Side-chain substitutions in a nanobody designed against a Fretibacterium protein

The target is a putative Se/S carrier protein-like domain-containing protein from Fretibacterium, or possibly one domain of it: MSESTGARHYVLFPDVKNAQSLYELMKAAGVRCTFAPTPREADRCCGLAVLYQDAGERGRIERMAAENGVQVLRFFDGATGDPDRMKFC

The starting binder is a nanobody (VHH): QVQLQESGGGLVQPGGSLRLSCAASGDRFEKYIMGWYRQAPGHQRELVAVKHFKVMKFYTESVKGRFTISRDNARKMVYLQMNSLKPEDTAVYYCNAEYDMDGGGGPIFEDYWGQGTQVTVSS

Structure prediction before any mutation:
Amino acid sequence: MSESTGARHYVLFPDVKNAQSLYELMKAAGVRCTFAPTPREADRCCGLAVLYQDAGERGRIERMAAENGVQVLRFFDGATGDPDRMKFC
Amino acid sequence: QVQLQESGGGLVQPGGSLRLSCAASGDRFEKYIMGWYRQAPGHQRELVAVKHFKVMKFYTESVKGRFTISRDNARKMVYLQMNSLKPEDTAVYYCNAEYDMDGGGGPIFEDYWGQGTQVTVSS
């Protein structure tokens, strides 16, 4: 976890199928991640996101998505690790 | 550690209904993201539904409006109500538990799987 801010790192998707596809690639590659609801401040529509632990993995995740034809809406870094401050759809 | 046991699968006619149950054992059940997956022979395992402990449910498009995931934290149970079943819903259904990095401050790549329960929708 980040020691300073506790920022949360999300990958946002147009649908559940793309979220699952990238999630499985990330898990197979050893990237620490889990499914999560999309934070309200991050997306114009509610959906399933993938939360990943290590900010340094972003480039690797982008390459996985591109190389495997997975559609990603965008990457989003949310505030704080405190769940009570996060709002979800 | 968490152990998961699915039940409720079976043979059903198209248009019918089944309710799958997943009994969990172990501590901190309320901190886990619970999900249902399915796998038909020759296909990759597909996410069906996900239930966050504090937030909304998510469904893959092919089951939206027909399937409902729910959980009972007191009994450590997760359910999948499957209505309007179609032959393409035929698969082994697996219960999954994954520790929520968001909900409890804990690390972790702890994900757990049940043994699966067969659902067959005969045409």

The site spans target strands bearing Arg8, Thr34, Phe35, Pro37 and Leu48, a helix bearing Val16, Gln20, Tyr23 and Lys27, and nearby loops. Nanobody residues are numbered sequentially, not by an antibody scheme. All structures and binding effects are computed; none is measured. Each design is compared with the reference, the best design up to that point, initially the starting binder.

Design 1. With histidine in place of Ile33 in CDR1, the predicted grip neither tightens nor loosens. Both side chains only graze target Thr34 and Phe35, so the added polarity probably has little to act on. The reference stands.

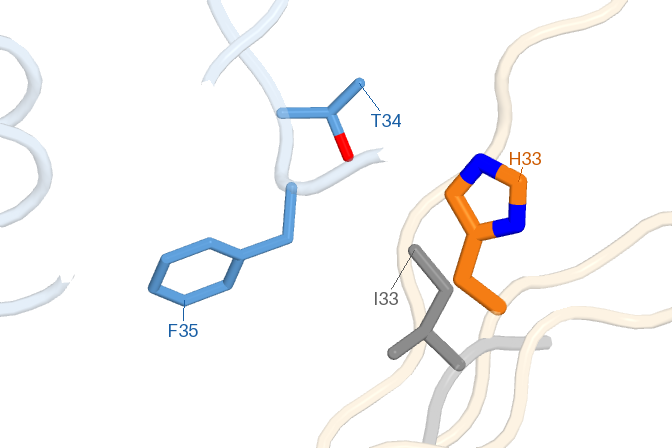
Histidine replacing Ile33 near Thr34 and Phe35, with the old side chain gray, the new one orange and target residues blue. Each close-up shows one of several predicted models, with close polar atoms joined by dashes; only those that persist from model to model count as bonds in the text.

Design 2. For arginine in place of Glu98 and tyrosine in place of Phe109, both in CDR3, predicted binding is lower. Glu98 hydrogen-bonds to target Tyr23 and Thr34 and forms a salt bridge with Lys27, while Phe109 rests on target Arg32. The variant cannot be placed reliably and is dropped. Arginine could repel the lysine, but neither substitution is tested alone.

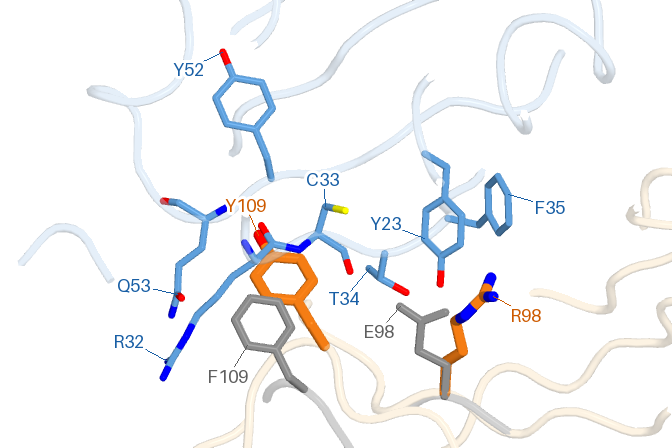
Arg98 and Tyr109 laid onto the earlier pose, near target Tyr23, Arg32 and Thr34.

Design 3. Were the binder to take threonine in place of Ile33 and aspartate in place of Glu98, no change in binding would be expected. Position 33 stays marginal. The shorter acid loses target Thr34 but keeps Tyr23 and Lys27, which may suffice, and binder Val50 gains target Phe35. The reference stands.

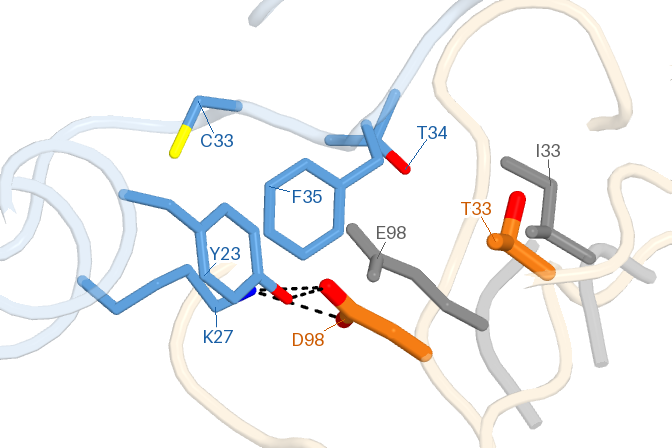
Thr33 and Asp98 beside target Tyr23, Lys27, Thr34 and Phe35.

Design 4. Once threonine is put in place of Phe109, the modelled interaction is strengthened. The ring's contact with target Arg32 gives way to a faint one with Lys27, and the pose shifts. Binder Leu47 reaches target Val16, binder Met101 reaches target Gln53, and Glu98 trades its Lys27 salt bridge for a hydrogen bond to the target Phe35 backbone. The smaller side chain probably lets the binder settle differently. This becomes the reference.

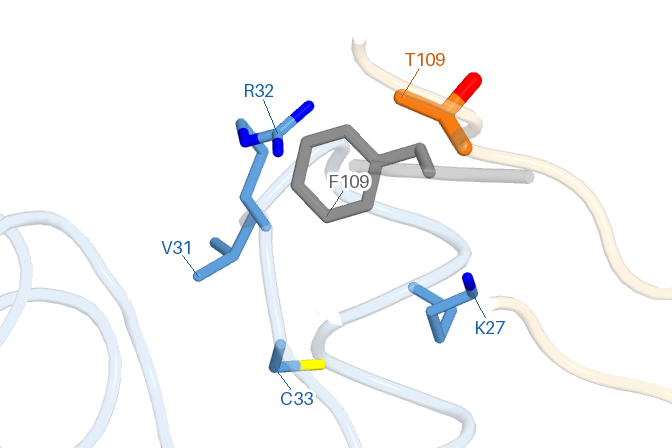
Threonine replacing Phe109 near target Lys27 and Arg32.

Design 5. Serine in place of Asp111 in CDR3 is classed as neutral for predicted affinity. Asp111 forms a salt bridge with target Lys27, which serine scarcely reaches. Binder Glu98 takes over the bridge while releasing target Thr34 and Phe35, suggesting that either acid can serve the lysine. Asp111 stays.

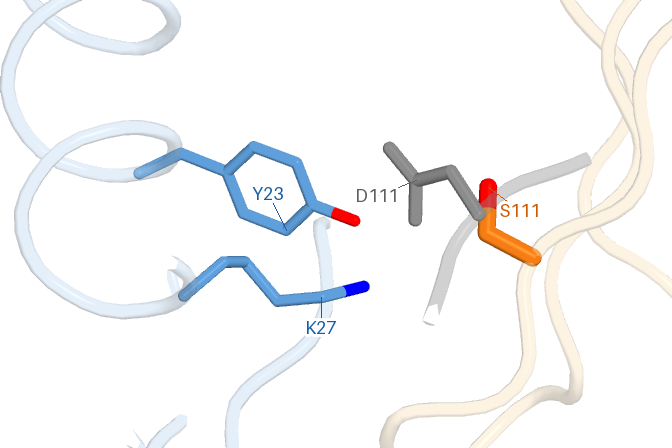
Serine replacing Asp111 near target Tyr23 and Lys27.

Design 6. The predicted effect of isoleucine in place of Asp100 in CDR3 is negative. The aspartate only brushes target Thr34, yet the variant has no dependable pose. Direct contacts do not explain the loss, and Asp100 stays.

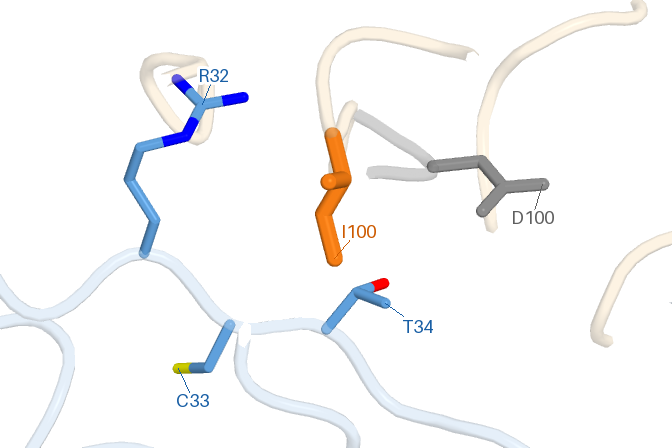
Ile100 laid onto the earlier pose, near target Arg32, Cys33 and Thr34.

Design 7. With phenylalanine in place of Tyr59 in CDR2, the computed grip is unchanged. Either ring lies at the fringe of target Val16, so the hydroxyl appears dispensable. The reference stands.

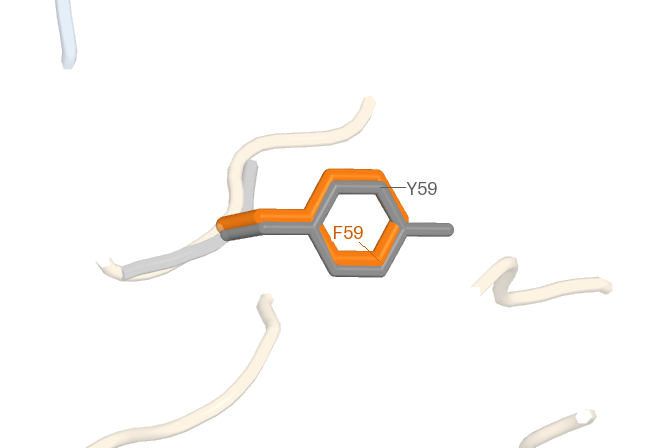
Phenylalanine replacing Tyr59, with no target residue close enough to draw.

Design 8. For glutamine in place of Asp102 in CDR3, predicted binding is steady. The salt bridge with target Arg8 gives way to a backbone hydrogen bond with that residue and packing against target Leu51 and Pro83. These plausibly offset the lost charge pair. Asp102 stays.

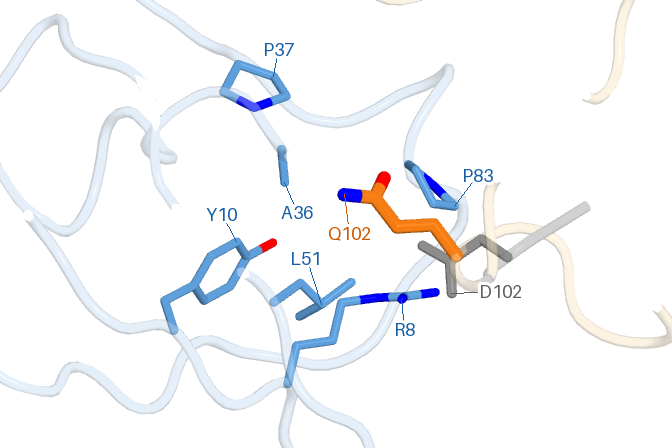
Glutamine replacing Asp102 among target Arg8, Leu51 and Pro83.

Design 9. Were the binder to take tyrosine in place of Phe58 in CDR2 and leucine in place of Ile108 in CDR3, binding would be expected to hold level. Both rings cover target Pro37, Gly47 and Leu48, and position 108 remains peripheral, near target Arg32. Neither conservative substitution is kept.

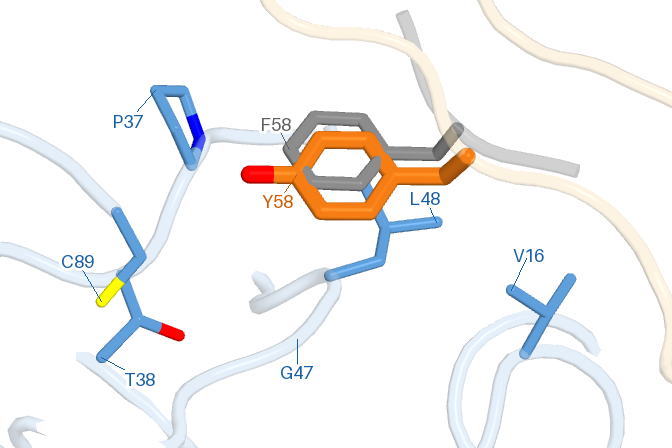
Tyrosine replacing Phe58 against target Pro37, Gly47 and Leu48.

Design 10. Once tyrosine is put in place of Met101 in CDR3, the modelled interaction is preserved. Methionine lies across target Arg32 to Thr34 and Leu51 to Gln53, whereas tyrosine finds no lasting contact, and binder Glu98 loses its bond to target Phe35. The contacts do not explain this tolerance. Met101 stays.

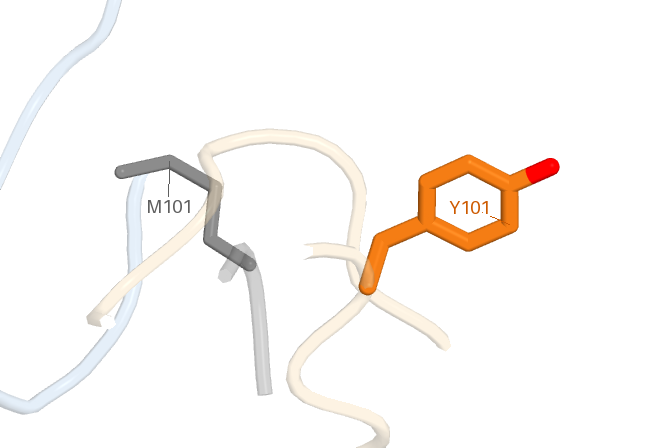
Tyrosine replacing Met101, with the old binder laid onto the new pose and no target residue close enough to draw.

Design 11. Phenylalanine in place of Asp100 is classed as reducing predicted affinity. A light touch on target Thr34 gives way to an uncertain pose, as with isoleucine, so an aromatic ring seems no more suitable. Asp100 stays.

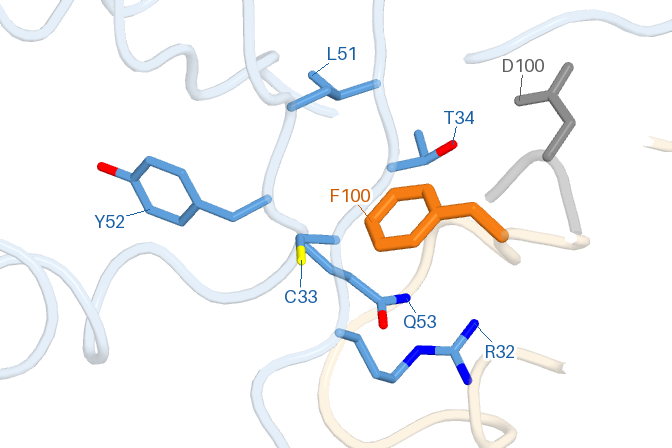
Phe100 laid onto the earlier pose, near target Thr34, Leu51 and Tyr52.

Design 12. The computed effect of tyrosine in place of Asp100 is negative. Again the pose is unreliable, and the design is dropped. All three replacements are bulkier and uncharged, so the aspartate's size or charge may support the CDR3 conformation, despite its minimal contact with target Thr34.

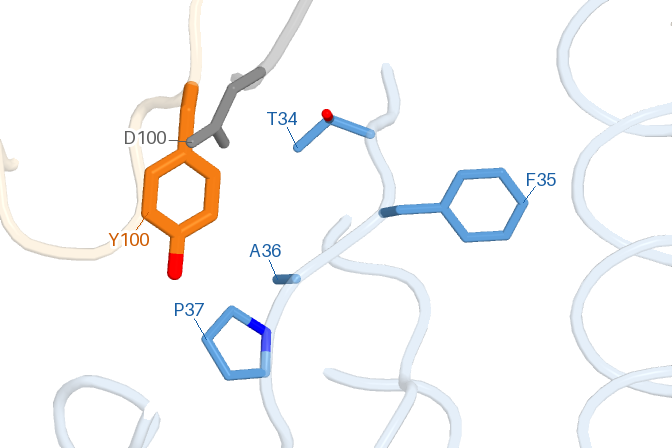
Tyrosine replacing Asp100 near target Thr34 to Pro37.

Design 13. With asparagine in place of His52 and phenylalanine in place of Met56, both in CDR2, the predicted grip tightens greatly. Position 52 exchanges faint contacts with target Phe35 and Pro37 for one with Asp84. Met56 has no stable partner in the reference, whereas Phe56 lies on target Ala36, Pro37 and Leu48, a nonpolar patch suited to a ring. Binder Phe58 moves from target Pro37 to Val16, and Glu98 releases target Thr34. The gain belongs to the pair, which enters the new reference.

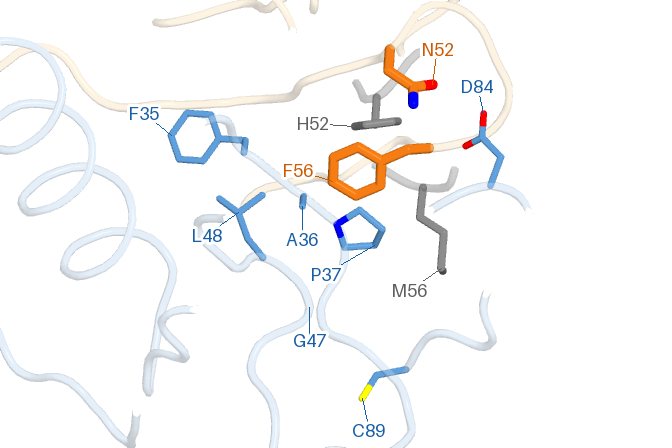
Asn52 and Phe56 near target Ala36, Pro37, Leu48 and Asp84.

Design 14. For isoleucine in place of Phe56, predicted binding is much lower. Isoleucine keeps target Pro37 but loses Ala36 and Leu48, and binder Phe58 returns from target Val16 to Pro37. Branching close to the backbone probably prevents isoleucine from covering the patch. Phe56 stays.

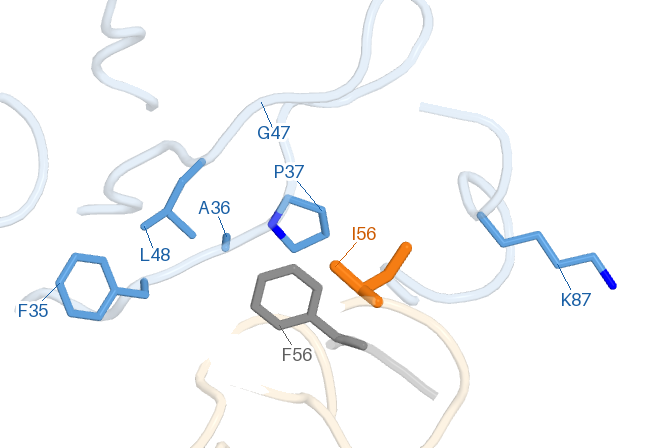
Isoleucine replacing Phe56 near target Ala36, Pro37 and Leu48.

Design 15. Were the binder to take leucine in place of Phe56, no change in binding would be expected. Leucine keeps target Ala36 and Pro37 and exchanges Leu48 for Phe35. It branches farther out than isoleucine, suggesting that shape and nonpolar coverage matter more than aromaticity. The reference stands.

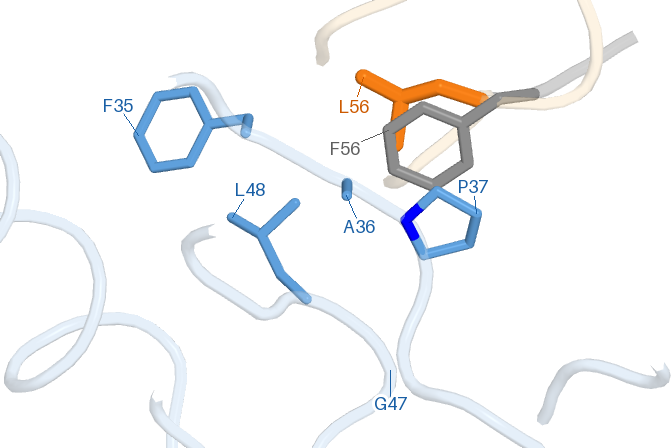
Leucine replacing Phe56 beside target Phe35, Ala36 and Pro37.

Design 16. Once tyrosine is put in place of Asn52, the modelled interaction is severely undermined. Asparagine merely skirts target Asp84, whereas tyrosine presses on target Pro37, and binder Phe56 loses target Ala36. The rings may compete for space, at a cost that new contacts with target Thr34 and Arg32 do not repay. Asn52 stays.

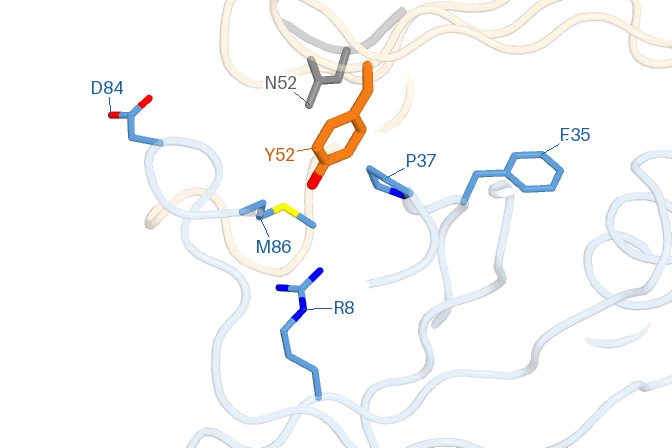
Tyrosine replacing Asn52 near target Phe35, Pro37 and Asp84.

Design 17. Aspartate in place of Lys31 in CDR1 is classed as enhancing predicted affinity. Neither residue holds a contact with the target, so contacts offer no explanation. The charge reversal might act at long range or through loop shape. This becomes the reference.

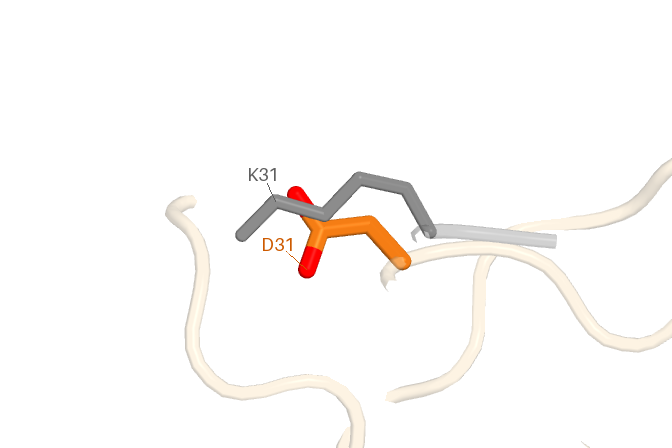
Aspartate replacing Lys31, with no target residue close enough to draw.

Design 18. The predicted effect of leucine in place of Ile33 is neutral. Both isomers rest against target Phe35, presumably offering similar nonpolar surface, although binder Phe56 loses target Leu48. Ile33 stays.

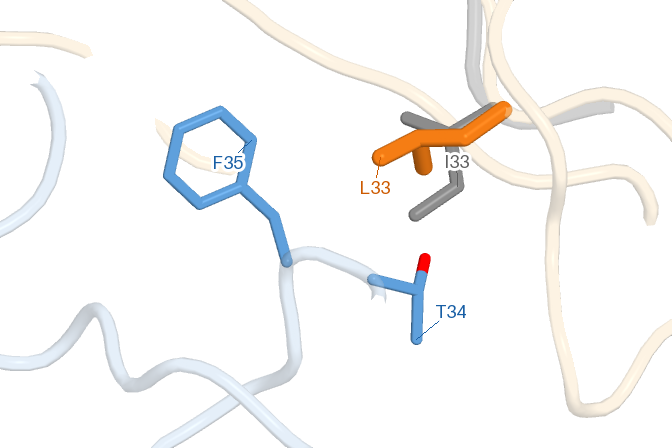
Leucine replacing Ile33 beside target Thr34 and Phe35.

Design 19. With histidine in place of Phe56 and isoleucine in place of Phe58, the computed grip loosens sharply. Histidine keeps target Pro37 but leaves Ala36 and Leu48 for Met86 and Phe88. Isoleucine keeps target Gly47 and Leu48 but loses Val16 and Cys46. Reduced nonpolar coverage is a likely cause, though the two effects cannot be separated. Neither substitution is kept.

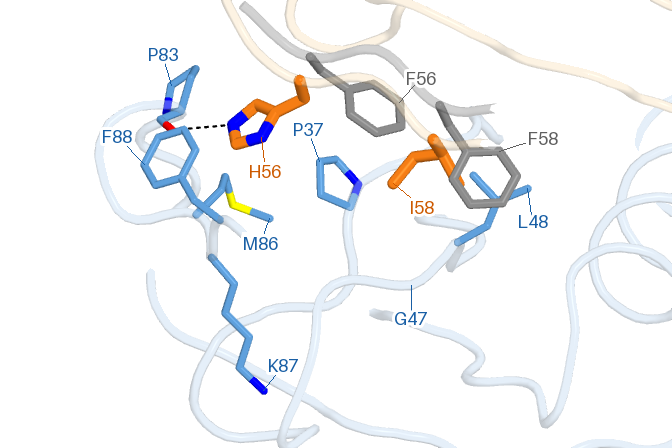
His56 and Ile58 near target Pro37, Gly47, Leu48, Met86 and Phe88.

Design 17 is the best overall, carrying Asp31, Asn52, Phe56 and Thr109. It has a confidently modelled interface and is predicted to bind far better than the starting binder: QVQLQESGGGLVQPGGSLRLSCAASGDRFEDYIMGWYRQAPGHQRELVAVKNFKVFKFYTESVKGRFTISRDNARKMVYLQMNSLKPEDTAVYYCNAEYDMDGGGGPITEDYWGQGTQVTVSS

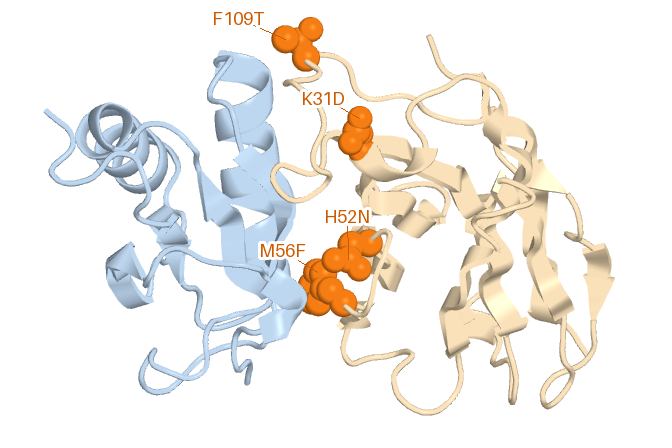
The final complex, with the target pale blue, the binder pale orange and side chains that differ from the start as orange spheres.

Against this target, the predictions favor broad nonpolar coverage from CDR2: phenylalanine or leucine at binder position 56 over target Ala36 and Pro37, and an aromatic ring at 58 over target Gly47 and Leu48. They also favor compact asparagine at 52, threonine at 109, and aspartate at 31 and 100, although none of these makes substantial contact.

Around this core, binder Glu98 hydrogen-bonds to target Tyr23, while binder Asp102, Asp111 and Lys54 pair with target Arg8, Lys27 and Asp84, respectively. Binder Tyr37, Arg45 and Leu47 meet target Gln20, and binder Tyr99 and Met101 lie along the target strand at Thr34. Positions 33, 59, 101, 102 and 111 tolerate the replacements tried. The predictions argue against isoleucine at 56, tyrosine at 52, bulky uncharged residues at 100, and the pairings of His56 with Ile58 and Arg98 with Tyr109.